Mutating a nanobody against RadC

The target was the bacterial DNA repair protein RadC, possibly a single domain of it: MARQLALFEKAGSYAQTKEKVYRVQVVRLQMVREASLATYVRTIGTPADVADLVRPLLEGADREHFLVLCLDTKNRVSAIHTVSVGTLNSSPVHPREVFKAAILANAASVILAHNHPSGDPEPSRDDREVTARLVECGKILGIGLLDHVVLGEGRFYSLKEAGLL

The starting nanobody, numbered sequentially along its chain, was: QVQLVESGGGLVQAGGSLRLSCAASGFSISNSAMYWYRQAPGKEREWVAAITSTGDSTRYADSVKGRFTISRDNAKNTVYLQMNSLKPEDTAVYYCNVYAPASPGLYDSYWGQGTQVTVSA

All structures and binding effects here were computed, and none was tested experimentally.

The first trial combined p.Ser57Arg in CDR2 with p.Tyr107Gln in CDR3 and was predicted to be severely damaging. Originally, Ser57 hydrogen-bonded to RadC's Tyr40 backbone, while Tyr107 engaged its Phe156 and Glu161. The variant had no reliable modeled placement, leaving the responsible mutation unclear.

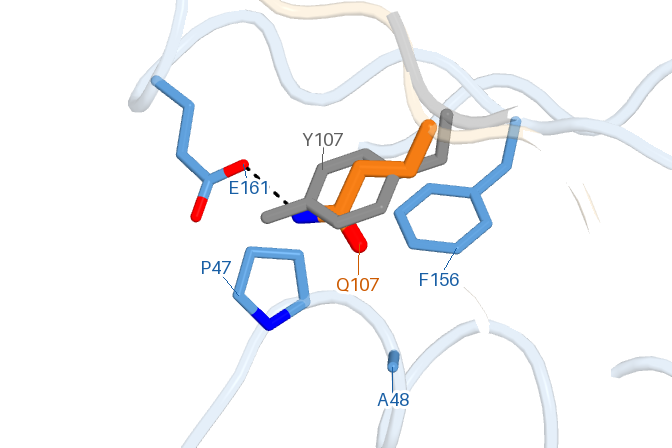
The p.Tyr107Gln site near RadC's Phe156 and Glu161, with the old side chain gray, the new one orange and target residues blue. Here and below, any dashes link polar atoms that lie close in one sampled model; only those that persist from model to model count as bonds in the text.

Next, p.Ala33Ser in CDR1 was predicted to be beneficial. Alanine had only grazed RadC's Tyr40 and Asp52, whereas serine hydrogen-bonded to Asp52, probably satisfying that carboxylate with little added bulk. This variant became the parent sequence.

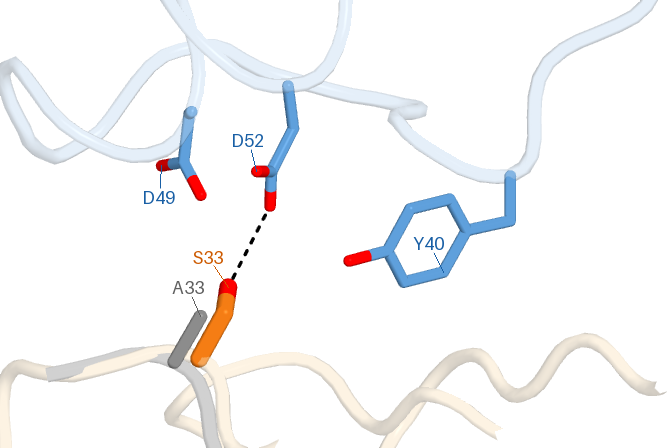
The p.Ala33Ser site with RadC's Tyr40, Asp49 and Asp52.

Pairing p.Tyr99Asn with p.Tyr107Arg in CDR3 was predicted to be highly deleterious. Tyr99 had rested against RadC's Arg55 and Gly154 through Phe156, and Tyr107 against Pro47, Phe156 and Glu161. Losing both rings may have removed too much packing, but the variant's position was too uncertain to tell.

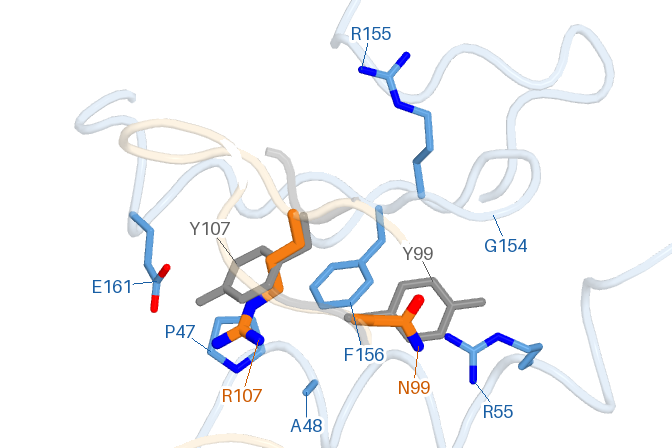
The p.Tyr99Asn and p.Tyr107Arg variant on the earlier pose, near RadC's Arg55, Phe156 and Glu161.

With p.Ser109Arg in CDR3, the nanobody was predicted to bind more weakly. The backbone hydrogen bond to RadC's Gly154 survived, but packing there was lost, as was that of nanobody Tyr107 against Pro47. The arginine also approached the target's Arg55, suggesting repulsion between positive charges.

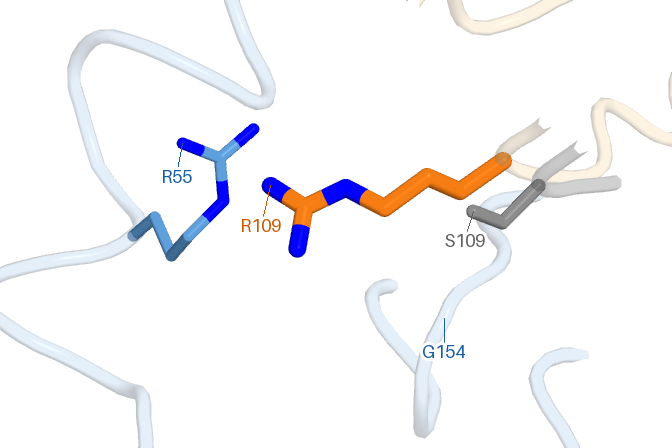
The p.Ser109Arg site with RadC's Arg55 and Gly154.

The CDR3 mutations p.Tyr99Phe and p.Pro104Arg were together predicted to be strongly damaging. Phe99 kept most of tyrosine's contacts but lost RadC's Arg155, while Arg104 leaned on Ala162, which proline had only brushed. Nanobody Tyr107 also lost its hydrogen bond to Glu161. Either mutation could have disturbed the loop's fit.

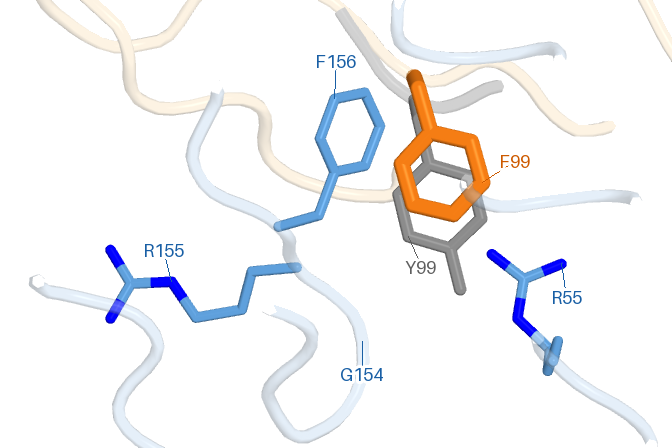
The p.Tyr99Phe site with RadC's Arg55, Gly154, Arg155 and Phe156.

Combining p.Tyr107Arg with p.Ser109Met was predicted to be advantageous. Arg107 gave up packing against RadC's Pro47 and Glu161 but kept its backbone bond and packing with Phe156, and formed a salt bridge to Glu161 in place of tyrosine's hydrogen bond. Met109, uncharged like serine, preserved the Gly154 contacts. Charge pairing may explain the gain, though neither mutation was tried alone. Both joined the parent sequence.

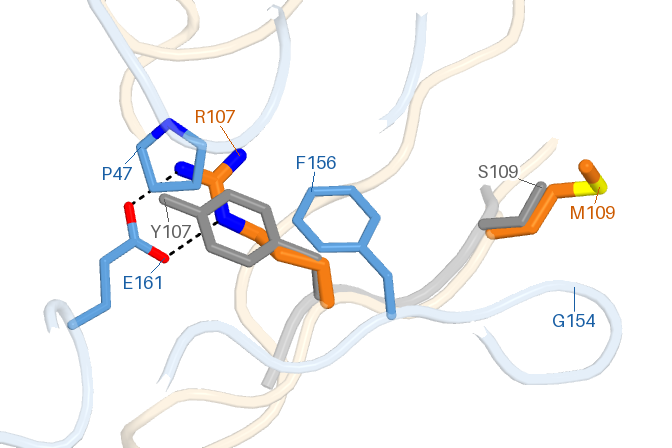
The p.Tyr107Arg and p.Ser109Met sites with RadC's Pro47, Gly154, Phe156 and Glu161.

The p.Ser57Pro variant was predicted to bind much more weakly. Serine had nestled against RadC's Tyr40 and bonded to its backbone; proline, which cannot donate a hydrogen bond, made no lasting contact. Nanobody Ser33 also lost Asp52. New contacts from nanobody Trp47 to Tyr40 and Tyr99 to Arg55 apparently could not compensate.

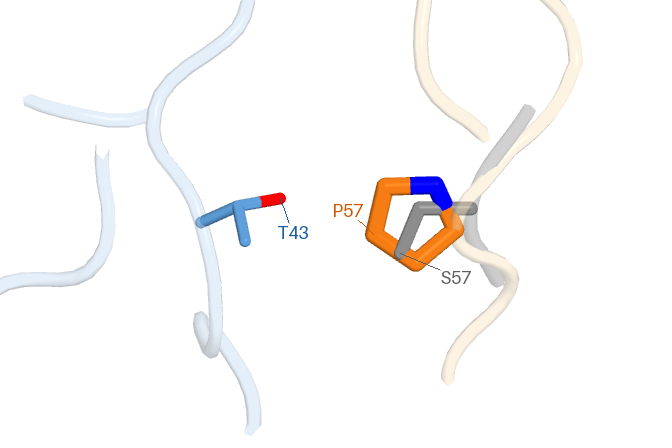
The p.Ser57Pro site near RadC's Thr43, with the old binder laid onto the new pose.

Together, p.Thr52Ser in CDR2 and p.Arg107Gly were predicted to be very damaging. Ser52 lacked threonine's methyl group and its packing against RadC's Tyr40. Gly107 kept only the backbone bond to Phe156, losing the packing and the Glu161 salt bridge. Nanobody Tyr35 and Trp47 met Tyr40 as Ala50 and Ser57 lost their hold on it, Ser33 lost Asp52, and Arg59 neared the target's like-charged Arg42.

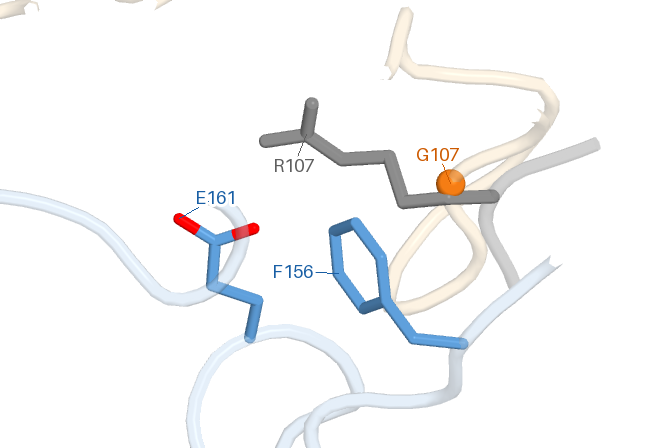
The p.Arg107Gly site with RadC's Phe156 and Glu161.

The prediction for p.Ser57Asp was deleterious. Aspartate, a poor partner for a backbone carbonyl, lost serine's hold on RadC's Tyr40 and merely skimmed Thr43. The nanobody shifted, gaining the same Trp47 and Tyr99 contacts as with proline, while its Ala50 and Thr52 left Tyr40 and its Ser33 left Asp52. Serine's hydroxyl thus seemed to help hold this side in place.

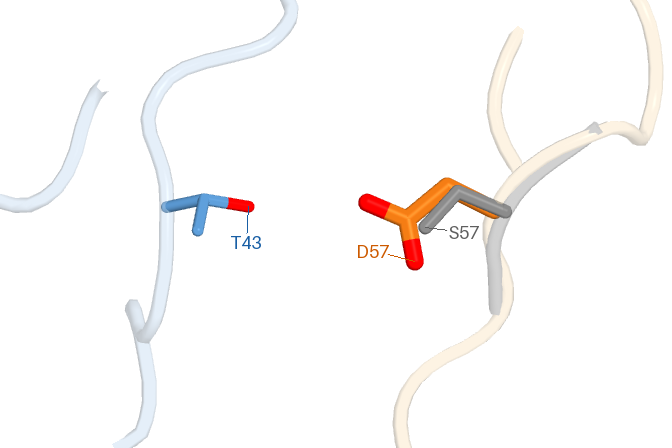
The p.Ser57Asp site near RadC's Thr43, with the old binder laid onto the new pose.

In CDR3, p.Asp108Phe was predicted to weaken binding greatly. Aspartate had formed a salt bridge with RadC's Arg155. Phenylalanine lay against that arginine without balancing its charge, and nanobody Leu106 lost its own packing there. A negative charge appeared to suit this position better than a ring.

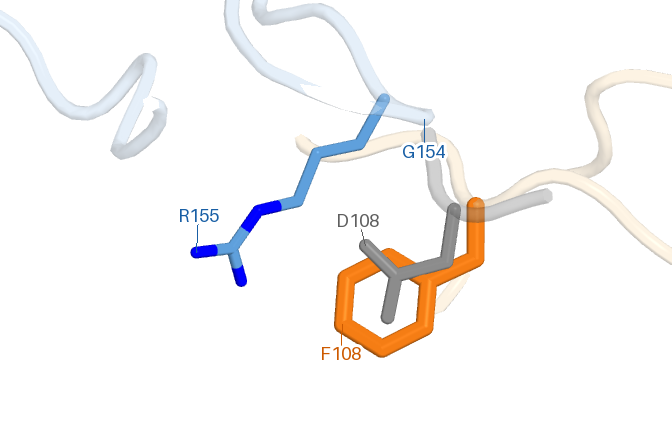
The p.Asp108Phe site with RadC's Gly154 and Arg155.

A variant carrying p.Tyr35Leu in CDR1 and the reversion p.Arg107Tyr was predicted to bind more weakly. Leu35 touched RadC's Tyr40 but had no hydroxyl to bond with Asp52, and Tyr107 traded the Glu161 salt bridge for a hydrogen bond and packing. Nanobody Ser33 also lost Asp52, Thr52 and Ser57 lost Tyr40 contacts, and Arg59 approached the target's Arg42. These changes seemingly outweighed new packing by nanobody Trp47 and Tyr99.

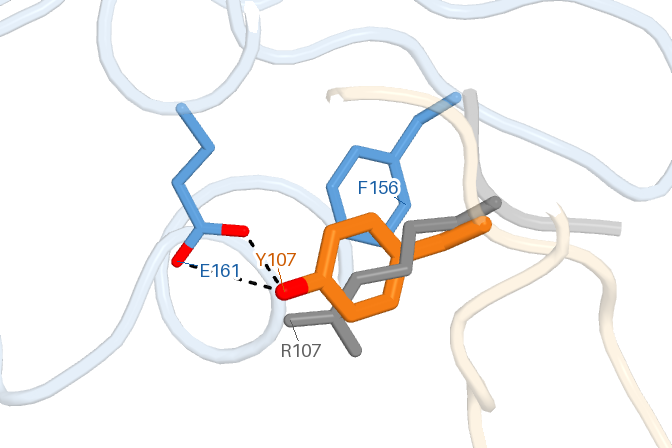
The p.Arg107Tyr site with RadC's Phe156 and Glu161.

The neighboring CDR3 mutations p.Pro104Leu and p.Gly105Lys were predicted to be severely deleterious. Pro104 had made little contact, but Gly105 had bonded backbone to backbone with RadC's Ser158. The variant found no dependable binding position, perhaps because proline's rigidity and glycine's conformational freedom had shaped the loop.

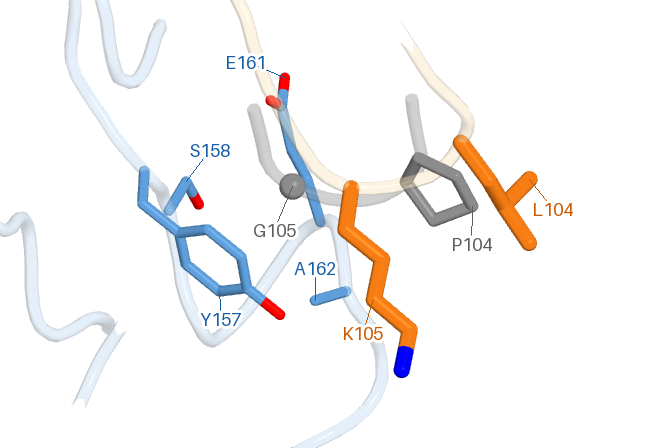
The p.Pro104Leu and p.Gly105Lys sites with RadC's Tyr157, Ser158, Glu161 and Ala162.

For p.Ser33Asp with p.Arg107Pro, the predicted damage was large. No trustworthy complex emerged, but both were chemically suspect. Aspartate would put a negative charge where serine had bonded to RadC's Asp52, while proline lacks both a backbone NH for pairing with Phe156 and a charge for Glu161.

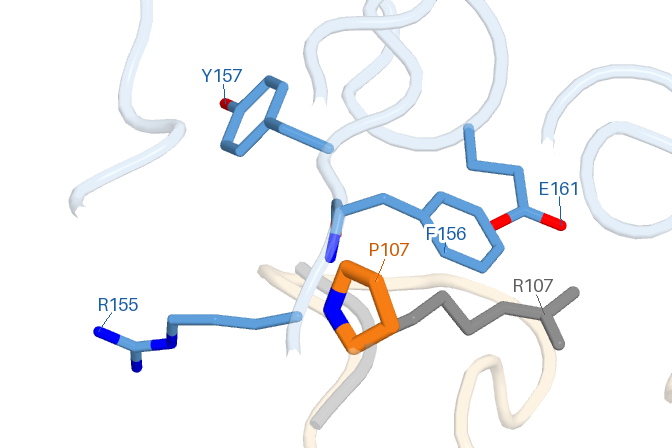
The p.Ser33Asp and p.Arg107Pro variant on the earlier pose, showing position 107 near RadC's Phe156 and Glu161.

Introducing p.Ser33Arg with p.Gly105Thr was predicted to be highly damaging. The former bonds to RadC's Asp52 and Ser158 could not be assessed because the nanobody's placement was uncertain. Arginine might have been too large despite complementing Asp52, or branched threonine might have strained the loop.

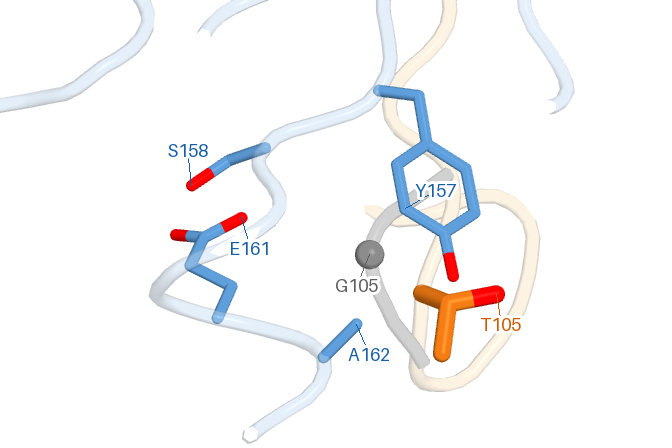
The p.Gly105Thr site with RadC's Tyr157, Ser158, Glu161 and Ala162.

The CDR2 pair p.Thr58Ala and p.Arg59Lys was predicted to bind more tightly. Position 58 still only grazed RadC's Tyr40, and lysine lay against it as arginine had, so the contacts did not explain the gain. Both mutations were kept.

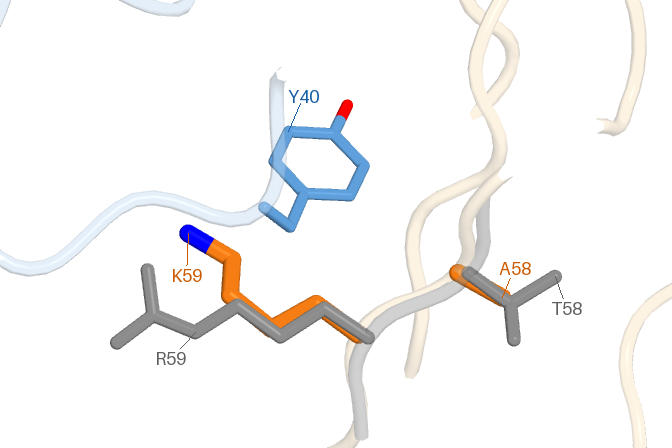
The p.Thr58Ala and p.Arg59Lys sites with RadC's Tyr40.

That variant was the best overall, carrying p.Ala33Ser, p.Thr58Ala, p.Arg59Lys, p.Tyr107Arg and p.Ser109Met. It had a confidently modeled interface and was predicted to be a large improvement on the start: QVQLVESGGGLVQAGGSLRLSCAASGFSISNSSMYWYRQAPGKEREWVAAITSTGDSAKYADSVKGRFTISRDNAKNTVYLQMNSLKPEDTAVYYCNVYAPASPGLRDMYWGQGTQVTVSA

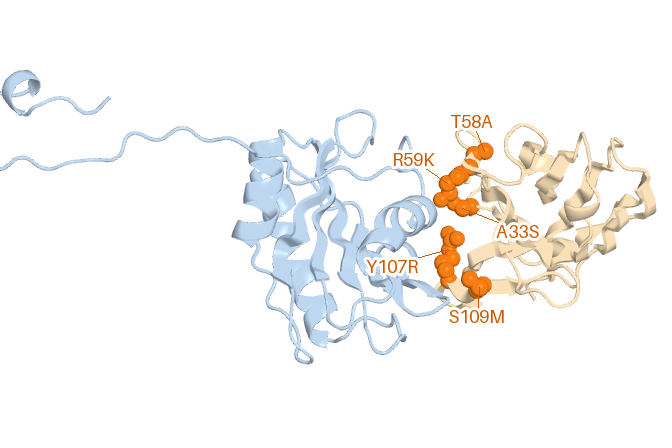
The final complex, with RadC pale blue, the nanobody pale orange and mutated side chains as orange spheres.

Overall, the predictions favored a CDR3 whose backbone at positions 105, 107 and 109 paired with RadC's strand region at Ser158, Phe156 and Gly154. Its preferred side chains were aromatic Tyr99 and hydrophobic Leu106 for packing, positive Arg107 for the target's Glu161, negative Asp108 for its Arg155, and an uncharged residue at 109. They also favored hydroxyls at nanobody positions 33 and 35 for RadC's Asp52, and Ala50, Thr52, Ser57 and Lys59 around its Tyr40.

The clearest things to avoid, according to the predictions, were replacing the nanobody's Ser57, removing the charge at 108 and placing arginine at 109. Replacing its Tyr99, Pro104 or Gly105, or putting a charge at 33, also looked risky, although those mutations were only tried in pairs.